# Minibinder interface with an Anaerolineae coil containing protein

The target is the coil containing protein from Anaerolineae bacterium.

Target sequence: MSNDLKYADTSALQAQLTGIEEDLDALRDECIESVGIHAPECDYVGDDLVGRTHAILAELRNRSDVTCYWCRQGIVWDKKHGWLHRGQPRVIPGQSEVCGVAYPGGKEIDHA

Starting binder: MKKKKKEEIKFLQEQAIIFLEEAKEALREIITSPKFTAKSIERAEELLRLAAFFIYLLRRLRR

This is the structural model for those sequences.
Amino acid sequence: MSNDLKYADTSALQAQLTGIEEDLDALRDECIESVGIHAPECDYVGDDLVGRTHAILAELRNRSDVTCYWCRQGIVWDKKHGWLHRGQPRVIPGQSEVCGVAYPGGKEIDHA
Amino acid sequence: MKKKKKEEIKFLQEQAIIFLEEAKEALREIITSPKFTAKSIERAEELLRLAAFFIYLLRRLRR
Repeated sequence: MSNDLKYADTSALQAQLTGIEEDLDALRDECIESVGIHAPECDYVGDDLVGRTHAILAELRNRSDVTCYWCRQGIVWDKKHGWLHRGQPRVIPGQSEVCGVAYPGGKEIDHA
Repeated sequence: MKKKKKEEIKFLQEQAIIFLEEAKEALREIITSPKFTAKSIERAEELLRLAAFFIYLLRRLRR
């Protein structure tokens, strides 16, 4: 199966969730609300849909509230350039005026 | 099929639908927000897990 989620733009992942929203509607209408019907295809479709949704959400979770280890500025994943400081030009990947290459891992550092 | 089992199936269907619809709304907030948060993701994950749980129970009861 694909590991491409790590390299997809955040907006591409959000677009996939839009498609999943439509598939969840179909799951409800065709498999859950149908009285007395429990086709084997519904089991496979439901498990696959839920699993794919969790995979997308897990990757978005990794990107939520992510800060640069070095400078604590917000950072985002770009499929061509890797981690970039939010709003920075992409001519030199990850670079900002006050920090070099963006590196994740700063959001849970205890300052006590 | 006994009346008790039929009522149990209806209950599980209702629960699965409720949590599925709530998960969809949580996903929509993530889809439309440029600043989704870890908490908003966790809420969607929890609701989806609950929906999946009731779908699993429904599947076992119907077989």

None of these binders has been made or assayed, so every structure and binding effect here is a prediction.

## The face of helix 1

Ile17Arg leaves predicted affinity about where it is. The binder's Ile17 rests against the target's Arg28, Ile32 and Glu33, whereas arginine forms a salt bridge with Glu33. The charge pair may simply offset the lost nonpolar contact. The starting binder remains the incumbent.

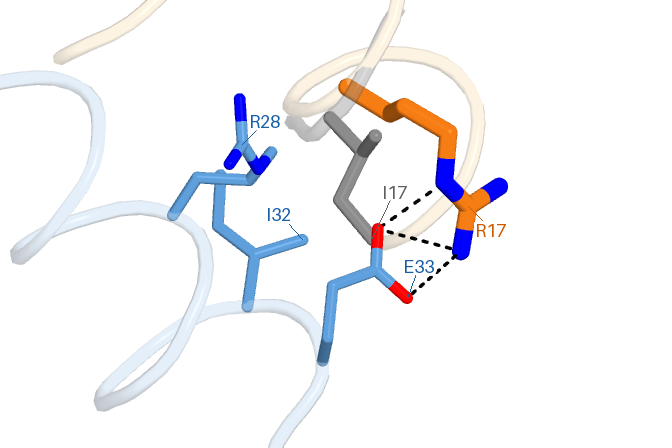
Ile17Arg beside the target's Arg28, Ile32 and Glu33, with the old side chain gray, the new one orange and target residues blue. The close-ups each come from a single predicted structure, whose polar contacts are dashed; the discussion ignores those that don't recur across predictions.

With Leu20Gln+Arg28Asn, predicted affinity falls. The binder's Leu20 lies against the target's Leu24 and Arg28; glutamine keeps only Leu24, hydrogen bonding to its backbone. At binder position 28, a salt bridge to the target's Glu21 gives way to a backbone hydrogen bond. Either the thinner packing or the missing charge pair could be responsible.

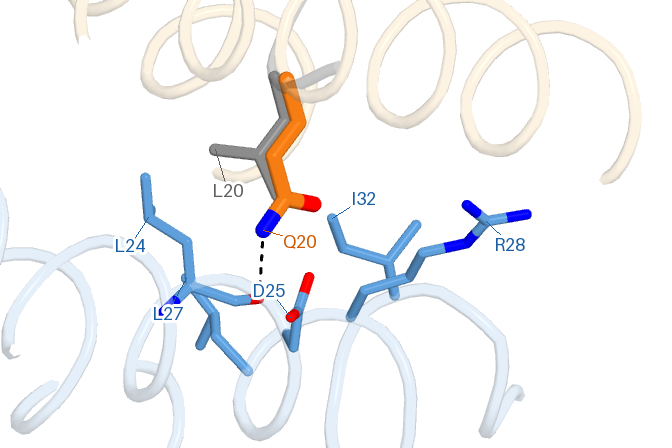
Leu20Gln with the target's Leu24, Asp25, Leu27, Arg28 and Ile32.

## The ends of helix 2 and the adjoining loop

Ala38Lys+Arg62Lys makes no clear difference to predicted binding. The binder's Ala38 makes a backbone hydrogen bond to the target's Ser64, while lysine only grazes that area. At the far end of helix 2, Arg62 hydrogen bonds to the backbone of the target's Cys31, Ile32 and Ser34. Lysine bonds to the backbone of the target's Ile37 instead, which may compensate.

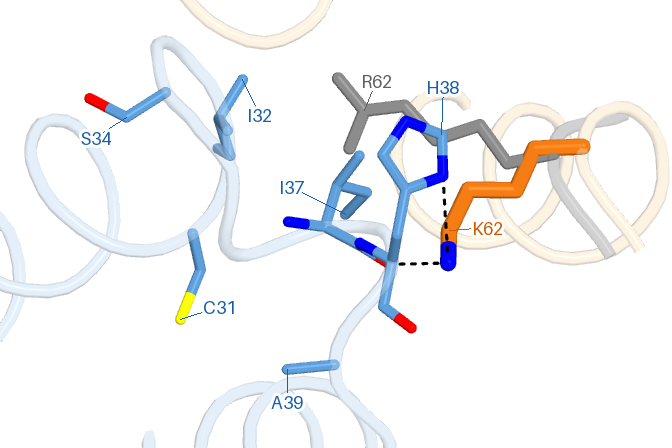
Arg62Lys near the target's Cys31, Ile32, Ser34, Ile37 and His38.

Ala38Lys alone is also predicted to bind about as well as the incumbent. The bond to the target's Ser64 disappears, and the lysine sits near the like-charged target Arg61. A flexible side chain at the edge of an interface can turn toward water, perhaps softening the repulsion.

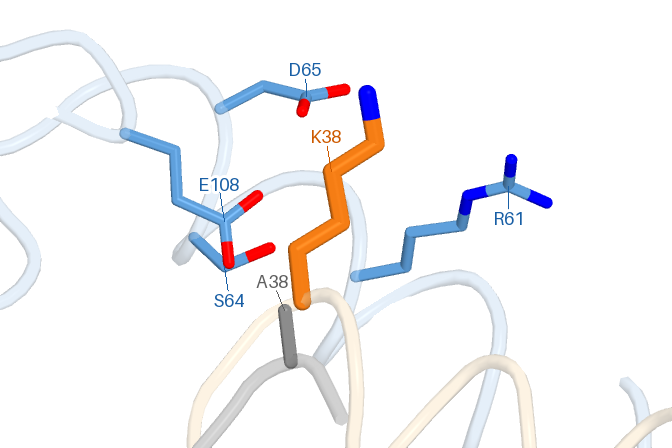
Ala38Lys near the target's Arg61, Ser64 and Asp65.

Predicted affinity falls sharply for Lys24Pro+Phe36His, and the model cannot place this binder reliably. In the incumbent, Lys24 touches the target's Leu24 and pairs with its Asp25, while the loop residue Phe36 lies against the target's Thr10, Leu60 and Ser64. Proline tends to disrupt a helix and histidine is more polar than phenylalanine, so either could contribute.

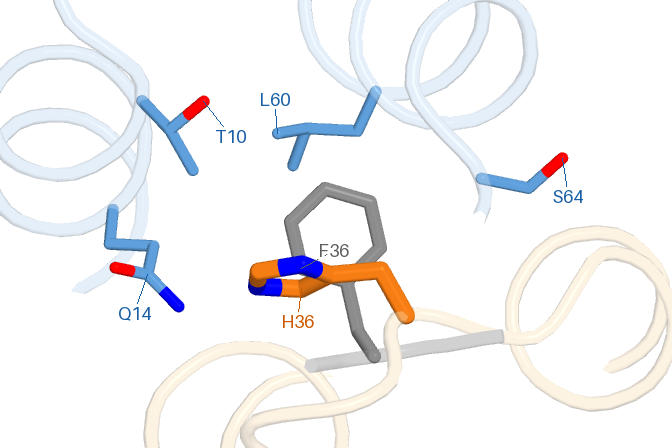
Phe36His with the target's Thr10, Gln14, Leu60 and Ser64.

Arg63Gln has essentially no effect on predicted affinity. Neither side chain at the binder's C-terminus makes lasting contact with the target, which probably explains the indifference.

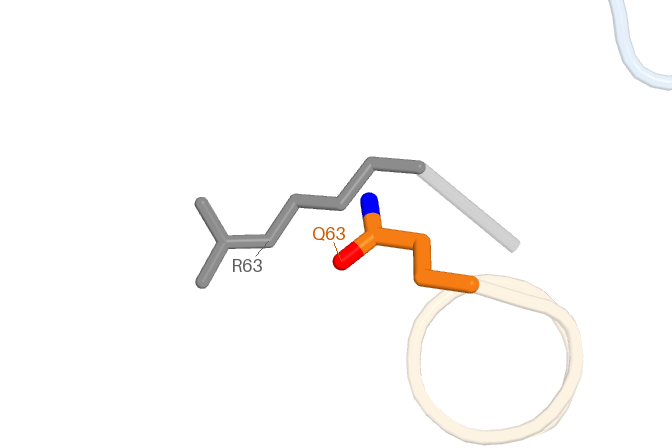
Arg63Gln, with no target residue near enough to draw.

## Side chains facing the target's acidic residues

For Lys24Leu+Arg62Lys, predicted affinity holds steady. Leucine gives up the salt bridge to the target's Asp25 but lies along its Glu21, Leu24 and Asp25. The binder's Lys62 trades arginine's backbone hydrogen bonds for a salt bridge with the target's Asp43. Gains and losses may cancel, and the incumbent stays.

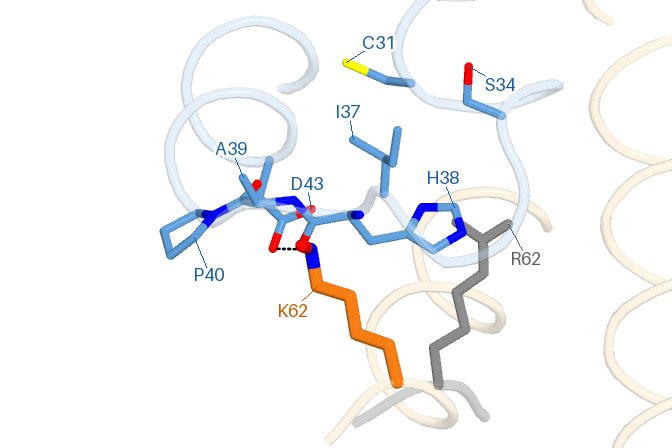
Arg62Lys near the target's Cys31, Ser34, His38 and Asp43.

Leu20Gly is predicted to bind worse. Glycine retains none of leucine's steady contact with the target's Leu24 and Arg28, and the binder's Ala38 also loses its bond to the target's Ser64. This single replacement shows that position 20 matters, probably through nonpolar packing, though glycine may also loosen helix 1.

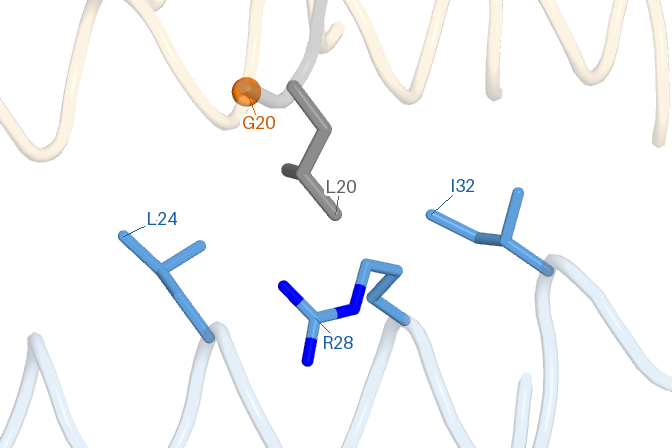
Leu20Gly facing the target's Leu24, Arg28 and Ile32.

Swapping one positive side chain for another, Arg59Lys, leaves predicted binding much the same. The binder's Arg59 touches the target's Asp43 and forms a salt bridge with its Asp47. Lysine pairs with Asp43 instead, and the two arrangements appear equivalent.

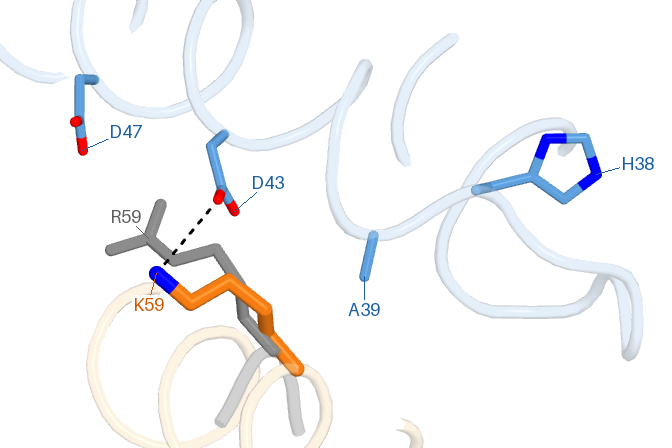
Arg59Lys near the target's Asp43 and Asp47.

## The target's nonpolar patches around Leu57 and Ile32

Leu27Val+Ile41Lys is predicted to bind far worse, with no dependable bound structure. The binder's Leu27 normally meets the target's Leu17, Thr53 and Leu57, and its Ile41 meets the target's Leu57, Leu60 and Arg61. Valine is shorter and less suited to a helix, while lysine would bring a positive charge toward leucines and an arginine. Their separate effects are unknown.

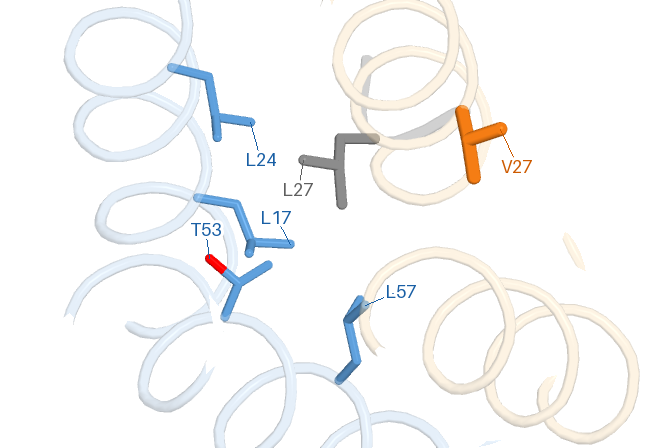
Leu27Val laid onto the earlier design's pose, with the target's Leu17, Leu24, Thr53 and Leu57.

With Ile41Ser, predicted affinity is roughly unchanged. Serine replaces isoleucine's packing with a hydrogen bond to the target's Arg61, and the binder shifts. Helix 1 loses contacts with the target's Ile32 and Glu33 but gains others with its Leu27 and Cys31. A large nonpolar side chain at binder position 41 thus seems dispensable.

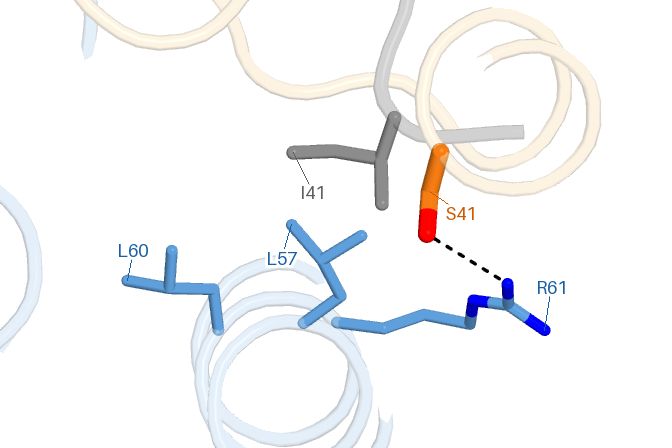
Ile41Ser with the target's Leu57, Leu60 and Arg61.

Gln13Lys+Leu20Phe lowers predicted affinity. The binder's Gln13 hydrogen bonds to the backbone of the target's Ile32, whereas lysine merely rests against Ile32 and Glu33. Phenylalanine keeps the target's Leu24 and reaches its Leu27 and Ile32, but leaves its Arg28. The lost hydrogen bond or a poorly fitting ring could account for the drop.

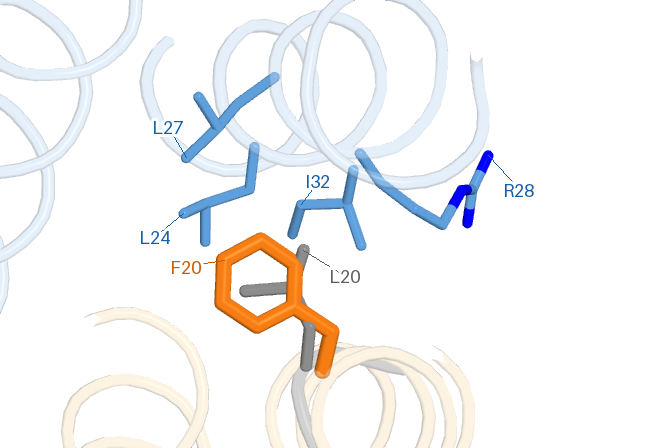
Leu20Phe with the target's Leu24, Leu27, Arg28 and Ile32, the old binder laid onto the new pose.

Predicted affinity rises with Ile41Gly, and this design becomes the incumbent. Glycine only brushes the target's Leu57, which the binder's Ile30 now contacts. The binder's Gln13 also settles against the target's Ile32, and its Arg28 adds a backbone hydrogen bond to the target's Glu21. However, the binder's Leu27 loses its contacts with the target's Leu17, Thr53 and Leu57. Removing the side chain may let the helices seat differently, but the contacts do not clearly explain the gain.

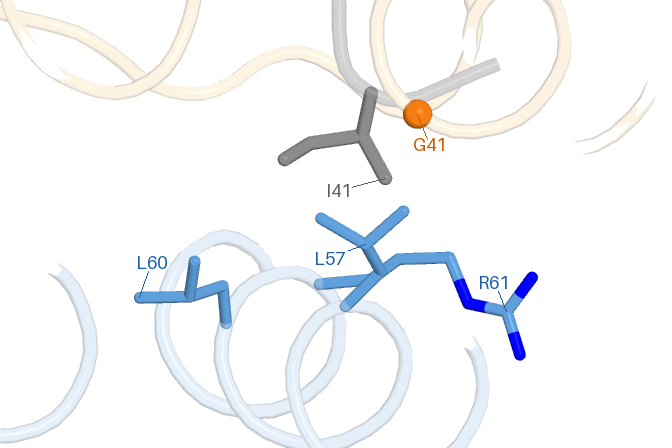
Ile41Gly with the target's Leu57, Leu60 and Arg61.

Against this new incumbent, Arg28Lys+Ala44Leu is predicted to bind much worse. The binder's Arg28 holds the target's Glu21 through a salt bridge and a backbone hydrogen bond, while lysine hardly reaches it. The binder's Ala44 only skims the target's Leu57, and the larger leucine meets its Thr53. The binder shifts, losing contacts with the target's Ile32. Added bulk may push it out of place, or the lost charge pair may let it slip.

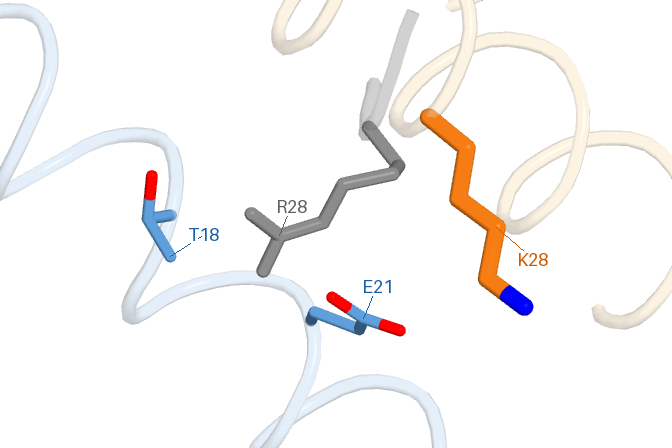
Arg28Lys near the target's Thr18 and Glu21.

## Positions along both helices

Ala52Val+Arg59Val is predicted to bind better and becomes the incumbent, carrying Ile41Gly forward. The binder's Ala52 scarcely reaches the target's Val50, whereas valine fits against both Val50 and Gly46. Position 59 gives up a salt bridge with the target's Asp43 and is left almost out of contact. Fuller nonpolar packing at position 52 is a plausible cause, but neither replacement is tried alone.

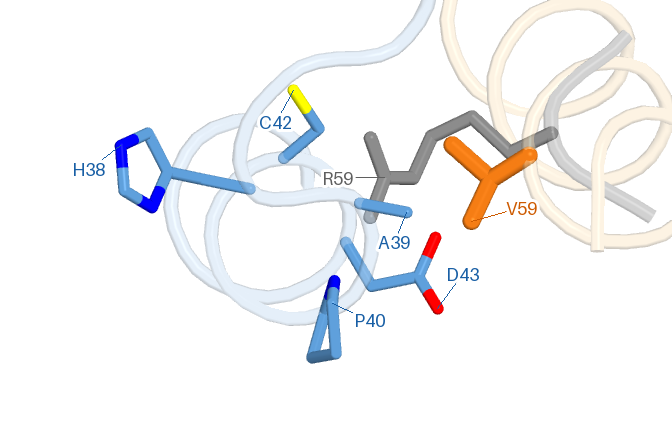
Arg59Val near the target's His38, Cys42 and Asp43.

Adding Ile17Arg+Ala38Lys brings no clear change in predicted affinity, and neither is kept. Arginine again exchanges contact with the target's Arg28 and Ile32 for a salt bridge to its Glu33. Lysine touches the target's Arg61, as alanine does here, but adds a like charge. The result agrees with each replacement's behavior on the starting binder.

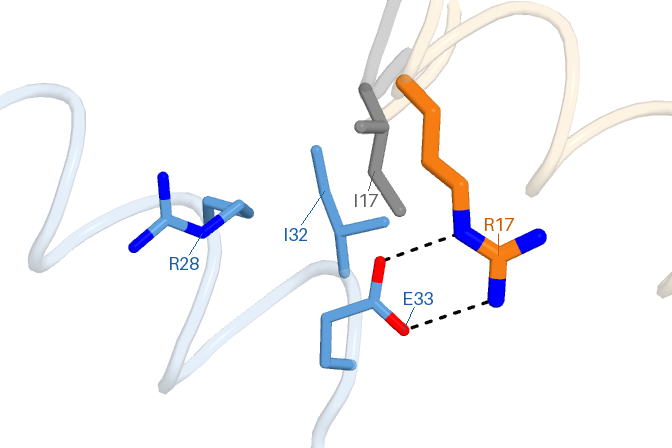
Ile17Arg with the target's Arg28, Ile32 and Glu33.

## What the target wants from a binder

The best design is Ile41Gly+Ala52Val+Arg59Val. It is predicted to bind far better than the start, with a confidently modelled interface.

Final binder: MKKKKKEEIKFLQEQAIIFLEEAKEALREIITSPKFTAKSGERAEELLRLAVFFIYLLVRLRR

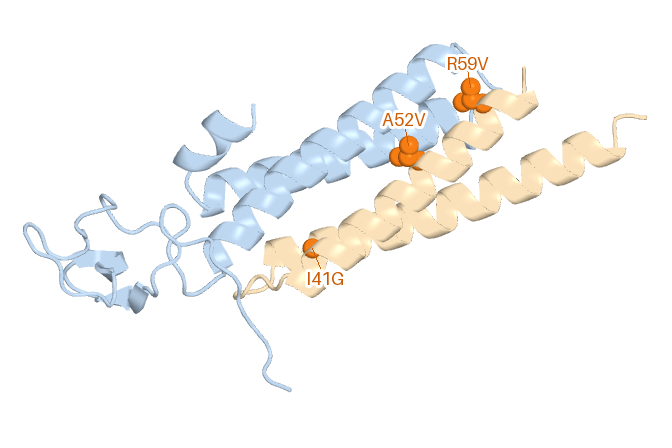
The final complex, with the target pale blue, the binder pale orange and side chains that differ from the start as orange spheres.

The predictions favor nonpolar cover along the target's helices. Binder position 20 does best with leucine against the target's Leu24 and Arg28; designs with glycine, glutamine or phenylalanine there all fare worse, though only glycine is tried alone. The binder's Ala16, Ile17, Ile55 and Leu58 surround the target's Ile32, its Ile30 and Phe36 cover the target's Leu57, and its Leu48 and Val52 meet the target's Val50. Several of these roles rest on modelled contacts alone. At binder position 41, glycine is favored over isoleucine or serine.

Among polar contacts, the predictions favor keeping the binder's Arg28 paired with the target's Glu21, and its Gln13 bonded to the backbone of the target's Ile32, although both are only replaced alongside other residues. Binder positions 17, 38, 59, 62 and 63 tolerate the replacements tried, and adding or moving salt bridges there brings no clear predicted gain.

The predictions argue against proline within helix 1, a more polar residue at binder position 36, shortening the binder's Leu27, lysine at position 41 and extra bulk at position 44. Each of these cautions comes from a paired replacement, so the individual costs remain uncertain.